Fitting a nanobody to a DUF294 domain-containing protein

The surface this nanobody covers is a largely hydrophobic patch of helices and adjoining loops on a DUF294 domain-containing protein from Insolitispirillum peregrinum. Every structure and effect described here is computed, and none rests on a binding measurement.

Target: MSNRNPSLDGLMRNYGWAVHDFQRLANSVSLLVASLETFDDLVAPNFYTDVDTLVNLRPTSPAARRLLDEMSDEDRLTLRKLKKTRDDLMYRFFLDNKINADASAVPSAVLEKLGTAQREIDAGNAVLNRLYQALAAQV

Starting nanobody: QVQLVESGGGLVQPGRSLRLSCAASGYTVEDYIMAWYRQAPGKQRELVASIDIFGRRKYADSVKGRFTISRDNGKNTVYLQMNSLKPEDTAVYYCNVWGYNYWGQGTQVTVSS

Predicted complex (target, then binder):
Amino acid sequence: MSNRNPSLDGLMRNYGWAVHDFQRLANSVSLLVASLETFDDLVAPNFYTDVDTLVNLRPTSPAARRLLDEMSDEDRLTLRKLKKTRDDLMYRFFLDNKINADASAVPSAVLEKLGTAQREIDAGNAVLNRLYQALAAQV
Amino acid sequence: QVQLVESGGGLVQPGRSLRLSCAASGYTVEDYIMAWYRQAPGKQRELVASIDIFGRRKYADSVKGRFTISRDNGKNTVYLQMNSLKPEDTAVYYCNVWGYNYWGQGTQVTVSS
Repeated sequence: MSNRNPSLDGLMRNYGWAVHDFQRLANSVSLLVASLETFDDLVAPNFYTDVDTLVNLRPTSPAARRLLDEMSDEDRLTLRKLKKTRDDLMYRFFLDNKINADASAVPSAVLEKLGTAQREIDAGNAVLNRLYQALAAQV
Repeated sequence: QVQLVESGGGLVQPGRSLRLSCAASGYTVEDYIMAWYRQAPGKQRELVASIDIFGRRKYADSVKGRFTISRDNGKNTVYLQMNSLKPEDTAVYYCNVWGYNYWGQGTQVTVSS
């Protein structure tokens, strides 16, 4: 019978969902910005630039500026945190926490670190949901 | 499987109308920016019309006032009503999710005397 570490499997599953939820956040940003673009600006979409524009609070288009203007200062700070959340999750998480395939246990501090990243991503998606509702009410 | 199937093309005389349909499966069309494109022989594919997640519609200057994009969320279908057709509208018409780079076969529209 295979003897897998259930704690490590749980960590990997939850890490996968965090990455998934961030990818959904990035797609939502691109769709909201594109909905505010002019026709000529829709001809050449750039999903990755739009995410970086917003998380750095440096709009590169009138549409991105309008989206930022719909946000509270608190909402902008929530999105700004996501740059570090993404970079830590994508490039540093397993190296910084010394997790490898042979780990017999996952320290509670690592689980909490992933939980914090997930909560930051959830807060970002909540900001985008509120922006969606605000823009839908203007139609 | 995610699919977009275009239909409704044909051969028509100038000044006539056609309505193109785009039936979606695997997408919920109201959650995306949906768009119609066209490609004439020897030319690049061009954006013709879009409908965003709020229902706002945008058009290329060459078709404004003649074409109308719409969607029926209950049928998960996007339409392009093409009125006052001109020979310059002759092309293969494609429906797609805006920003998505995989294309179906499209539907041929030919406007000829």

Residues are numbered sequentially along each chain, without an antibody numbering scheme. Each trial alters the nanobody and is compared with the reference, the best design so far, which is initially the starting sequence.

What does Ile53→Pro do in CDR2? It is predicted to destabilize the complex. Isoleucine packs against the target's Tyr132, whereas the proline variant has no reliable docked arrangement. Proline's short ring may give up that contact while also constraining the loop's backbone.

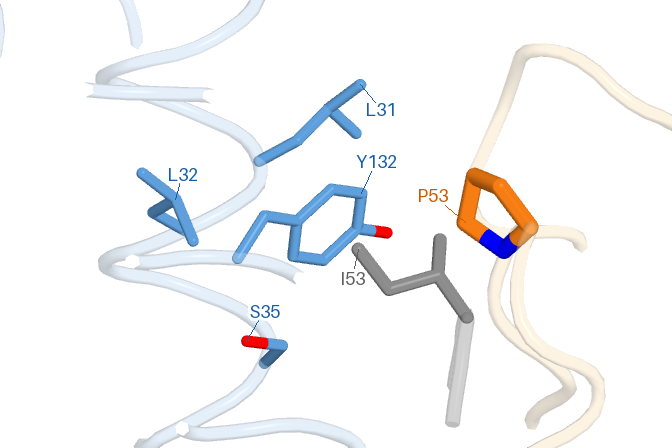
Ile53→Pro near the target's Leu31, Leu32, Ser35 and Tyr132, with the old side chain gray, the new one orange and target residues blue. Dashes in these pictures mark polar contacts in a single prediction; a bond that most other predictions lack is treated as absent in the text.

How does Tyr59→Phe, further along CDR2, compare? Predicted stability is essentially unchanged, so the reference stays. Either ring only grazes the target's Phe39, suggesting that the hydroxyl contributes little. Elsewhere, the nanobody's Trp98 loses its contact with target Pro45, at no evident cost.

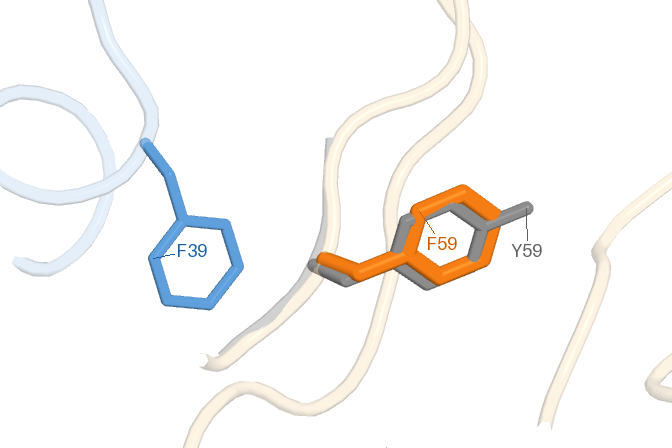
Tyr59→Phe beside the target's Phe39.

What follows from Ile33→Met in CDR1? This substitution is predicted to stabilize the complex greatly, and the variant becomes the reference. Isoleucine lies against the target's Leu31 and Ala34, while methionine keeps Ala34 and exchanges Leu31 for Leu42. Its longer, unbranched side chain probably reaches a better fit on this nonpolar surface.

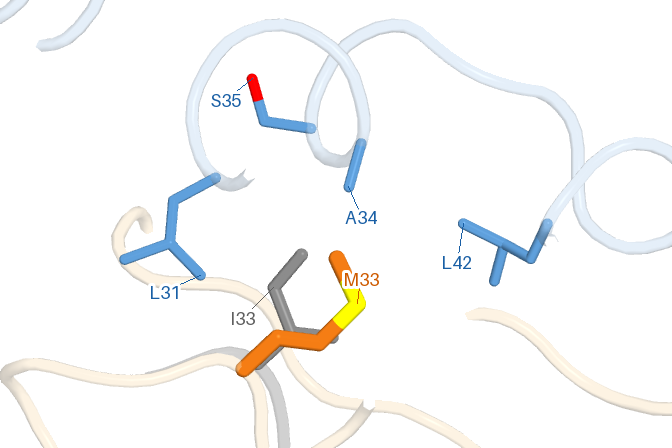
Ile33→Met with the target's Leu31, Ala34, Ser35 and Leu42.

With Met33 in place, what is the effect of Arg57→Pro in CDR2? The complex is predicted to be about as stable as before, and the substitution is set aside. Neither residue makes lasting contact with the target, which may explain the tolerance. The nanobody's framework residue Leu47 gains a contact with target Val43, without a clear benefit.

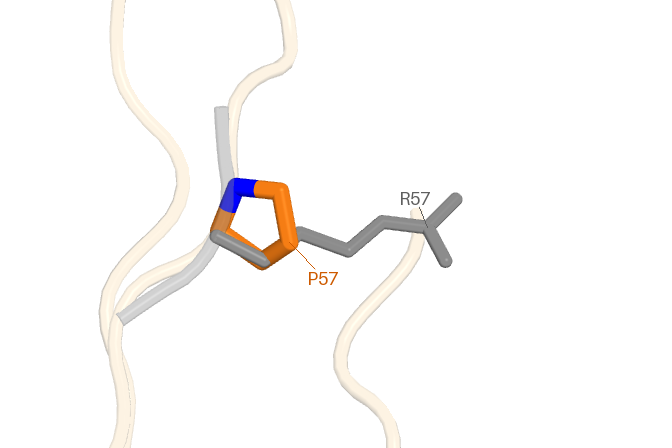
Arg57→Pro, with no target residue near enough to draw.

How does the CDR2 pair Arg56→Phe + Tyr59→Phe fare? It is predicted to destabilize the complex severely. In the reference, Arg56 brushes the target's Ser35, Leu36 and Val139, and Tyr59 brushes Phe39, but the variant cannot be placed with confidence. Since Tyr59→Phe was neutral earlier, suspicion falls on the rigid ring replacing a flexible, charged arginine, although that change is not tested alone.

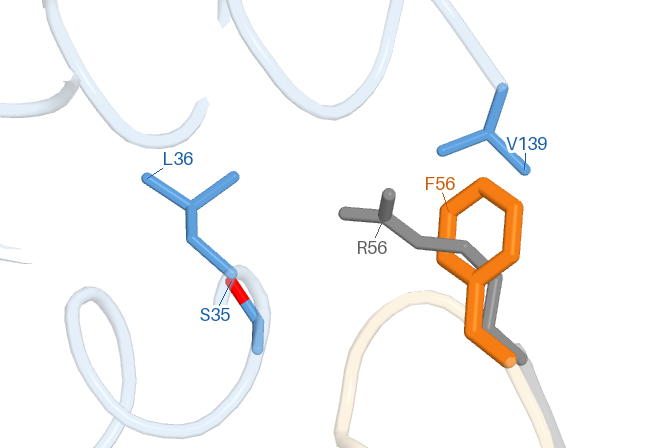
Arg56→Phe, laid onto the reference pose, near the target's Ser35, Leu36 and Val139.

What happens with Met33→Asp + Ser50→Gly, in CDR1 and CDR2? A large destabilization is predicted, with no dependable binding geometry. Met33 had packed against the target's Ala34 and Leu42, and Ser50 had lightly touched Phe39 and Leu42. Aspartate would bring a charge onto a greasy surface and glycine could loosen the backbone, but their effects cannot be separated here.

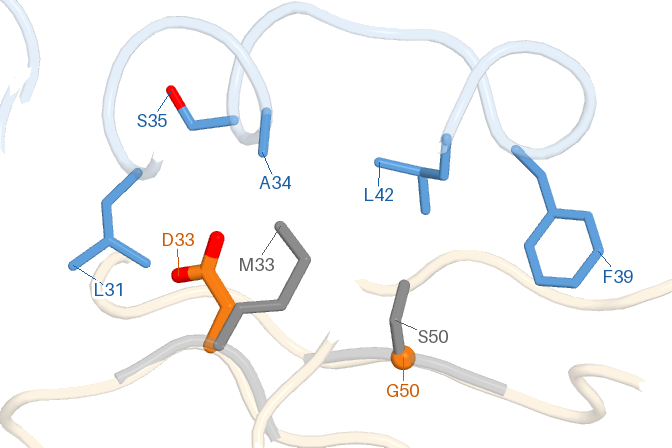
Met33→Asp + Ser50→Gly, laid onto the reference pose, near the target's Ala34, Phe39 and Leu42.

What comes of Ile53→Phe + Phe54→Met, which shifts the aromatic ring one place in CDR2? The pair is predicted to destabilize the complex strongly, leaving its arrangement uncertain. In the reference, Ile53 meets the target's Leu31 and Tyr132, while Phe54 nestles among Leu32, Ser35, Tyr132, Leu135, Ala136 and Val139. Both replacements are hydrophobic, so shape is the likely problem, at either position or both.

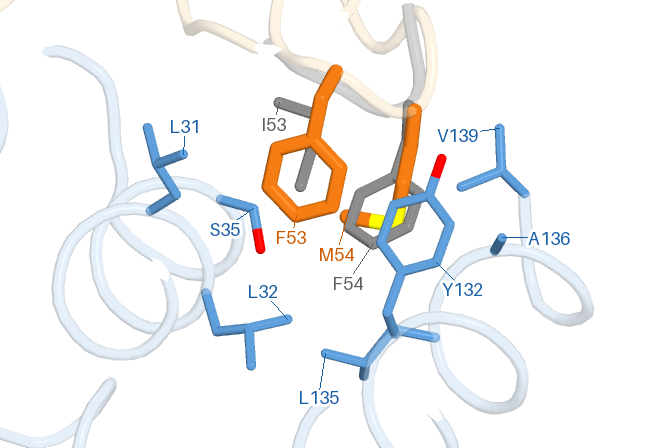
Ile53→Phe + Phe54→Met among the target's Leu31, Leu32, Tyr132, Leu135 and Val139.

What does Ser50→Ala do at the start of CDR2? On this reference, it is predicted to destabilize the complex sharply, and no convincing docked structure emerges. Serine only skims the target's Phe39 and Leu42, so its contacts do not explain why removing a hydroxyl costs so much.

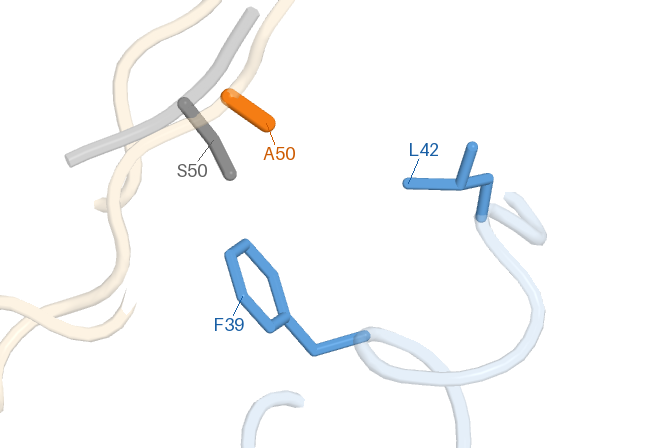
Ser50→Ala near the target's Phe39 and Leu42.

How does the complex respond to Trp98→Val in CDR3? The prediction is a major destabilization. Tryptophan spreads across the target's Ala34, Leu42, Val43, Ala44 and Pro45, whereas the valine variant finds no well-defined placement. Valine is hydrophobic too, but presumably far too small to cover the same surface.

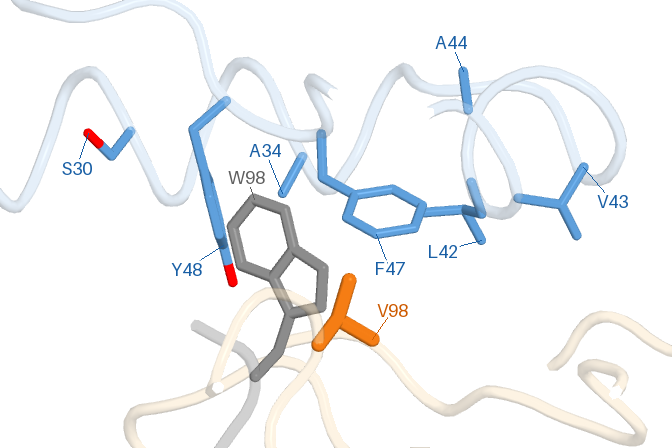
Trp98→Val with the target's Ala34, Leu42, Val43, Ala44 and Phe47.

What about Tyr32→Asn + Arg57→Pro, in CDR1 and CDR2? Together they are predicted to stabilize the complex, and both enter the new reference. Tyr32 had faint contact with the target's Asn27 and Leu31, Asn32 has no persistent contact, and position 57 stays clear of the target. Proline alone was neutral on the same background, which points to the asparagine or to the combination. The contacts leave the gain unexplained.

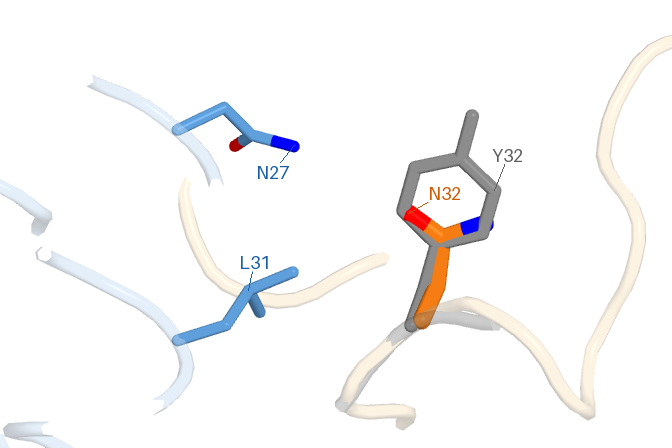
Tyr32→Asn near the target's Asn27 and Leu31.

Where does Arg56→Gly + Lys58→Ser in CDR2 lead? It is predicted to destabilize the complex heavily, with no trustworthy orientation for the nanobody. Arg56 now rests on the target's Val139, while Lys58 hydrogen-bonds to the backbone of Ser35 and lies against Phe39. The short replacements probably cannot reach these partners, though the share of each is unknown.

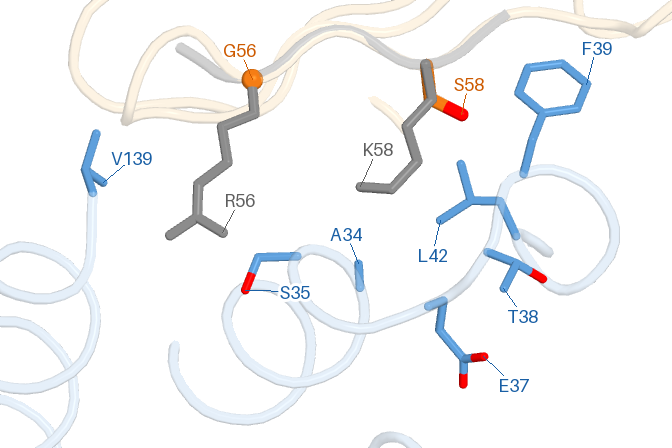
Arg56→Gly + Lys58→Ser, laid onto the reference pose, near the target's Ser35, Phe39 and Val139.

What is the result of Phe54→Asp in CDR2? The complex is predicted to be greatly destabilized, and its geometry becomes unclear. Phenylalanine sits among the target's Leu32, Ser35, Tyr132, Leu135 and Ala136. Aspartate would fill less of this mostly nonpolar hollow and would have to shed water from its charge to enter it.

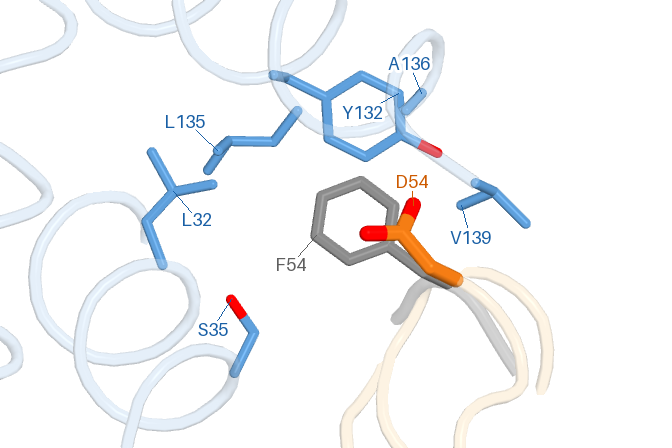
Phe54→Asp, laid onto the reference pose, among the target's Leu32, Ser35, Tyr132, Leu135 and Ala136.

How does Lys58→Pro, also in CDR2, turn out? It is predicted to destabilize the complex profoundly, and yields no credible docking. Lysine offers a hydrogen bond to the target's Ser35 backbone and a hydrocarbon stem that packs on Phe39. Proline has neither the donor nor the length, and it may also distort the strand.

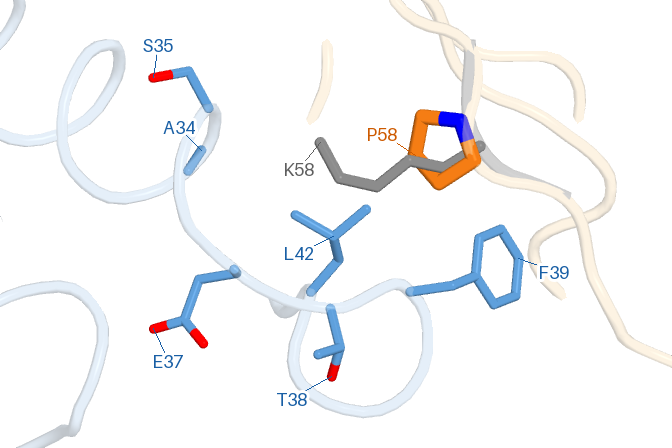
Lys58→Pro, laid onto the reference pose, near the target's Ser35, Phe39 and Leu42.

What does reversing a CDR2 charge with Asp52→Arg do? A steep loss of complex stability is predicted, with the nanobody's position unresolved. The compact aspartate fits against the target's Ser35. Arginine may be too long for that space, or its charge may sit poorly near the nanobody's own Arg56 and Lys58.

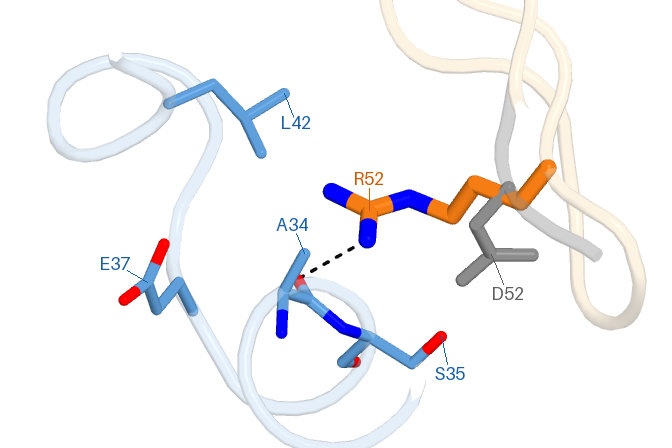
Asp52→Arg near the target's Ala34, Ser35, Glu37 and Leu42.

What does Ser50→Ala do now that the reference carries Asn32 and Pro57? This time it is predicted to stabilize the complex, and it is carried forward. Serine and alanine both make only glancing contact with the target's Leu42. Alanine may suit that nonpolar neighbor, but this cannot account for its earlier large penalty. The reversal suggests dependence on the surrounding sequence, or uncertainty in the predictions.

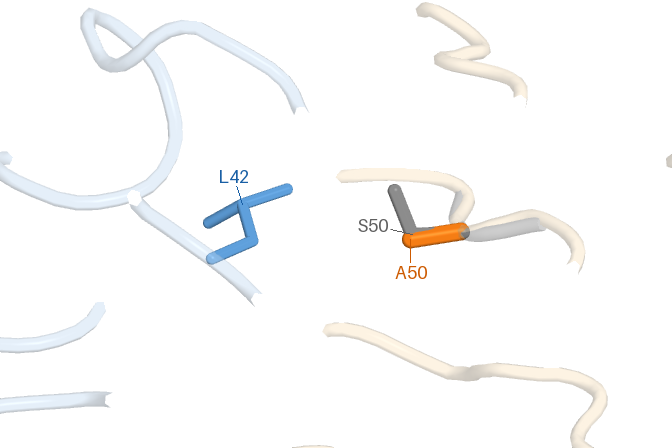
Ser50→Ala beside the target's Leu42.

How does Tyr59→His in CDR2 affect this reference? It is predicted to leave stability much the same, and is not retained. Histidine, like tyrosine and phenylalanine, just brushes the target's Phe39, consistent with a peripheral position that accepts different rings.

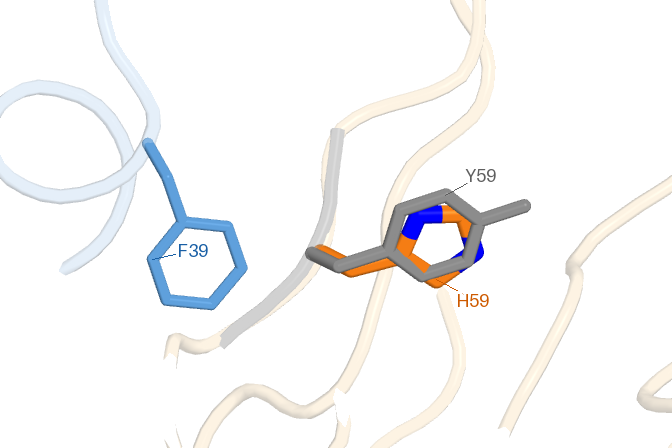
Tyr59→His beside the target's Phe39.

What happens with Ile53→Tyr in CDR2? It is predicted to destabilize the complex greatly. Tyrosine keeps isoleucine's contacts with the target's Leu31 and Tyr132, adds Leu32, and forms a hydrogen bond with Ser35 that involves the backbone. The added contacts do not explain the loss, though the bulky ring may strain the fit. Together with the proline result, this suggests that the position is sensitive to shape.

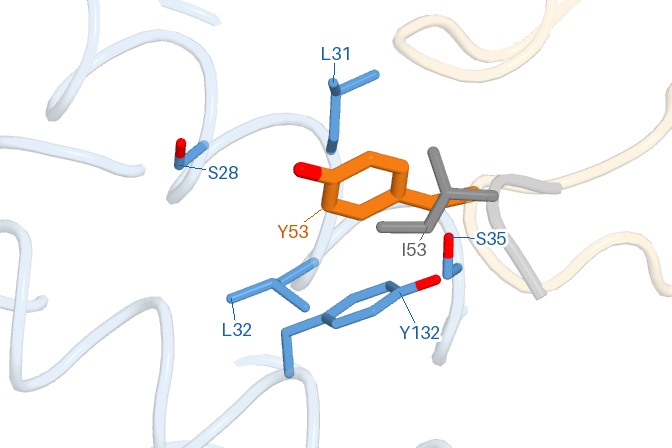
Ile53→Tyr with the target's Leu31, Leu32, Ser35 and Tyr132.

The best design overall carries Tyr32→Asn + Ile33→Met + Ser50→Ala + Arg57→Pro. Its complex is predicted to be far more stable than the starting one, with moderate confidence in the modelled interface.

Final nanobody: QVQLVESGGGLVQPGRSLRLSCAASGYTVEDNMMAWYRQAPGKQRELVAAIDIFGRPKYADSVKGRFTISRDNGKNTVYLQMNSLKPEDTAVYYCNVWGYNYWGQGTQVTVSS

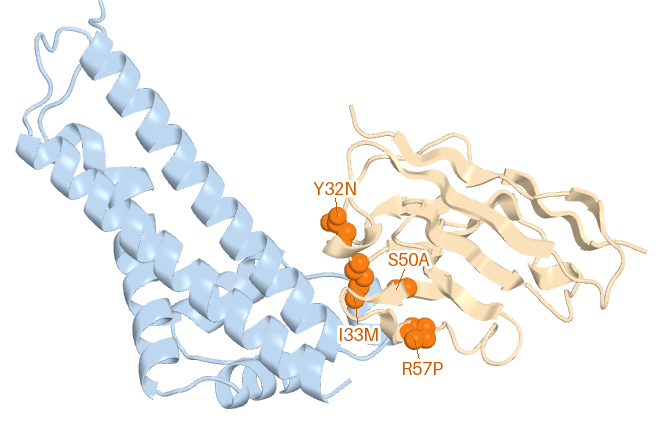
The final complex, with the target pale blue, the nanobody pale orange and side chains that differ from the start as orange spheres.

For this target, the predictions favor well-shaped hydrophobic side chains. The nanobody's flexible Met33 and broad Trp98 cover the target's Ala34 and Leu42, with Trp98 also reaching Pro45 and Phe47 and hydrogen-bonding to the Leu42 backbone. Branched Ile53 meets target Leu31 and Tyr132, aromatic Phe54 fills the hollow between target Leu32 and Leu135, and framework residues Leu47 and Ala60 rest on target Phe39. Around the target's Ser35, the models favor compact Asp52 and the long donors Arg56 and Lys58, both of which bond to its backbone in the final design.

Nanobody positions 57 and 59 appear tolerant, while Ala50 is favored only alongside Asn32 and Pro57. The predictions argue against charge on the nonpolar patches, a small residue at 98, arginine at 52, proline at 53 or 58, and an aromatic ring at 53, even when it adds contacts.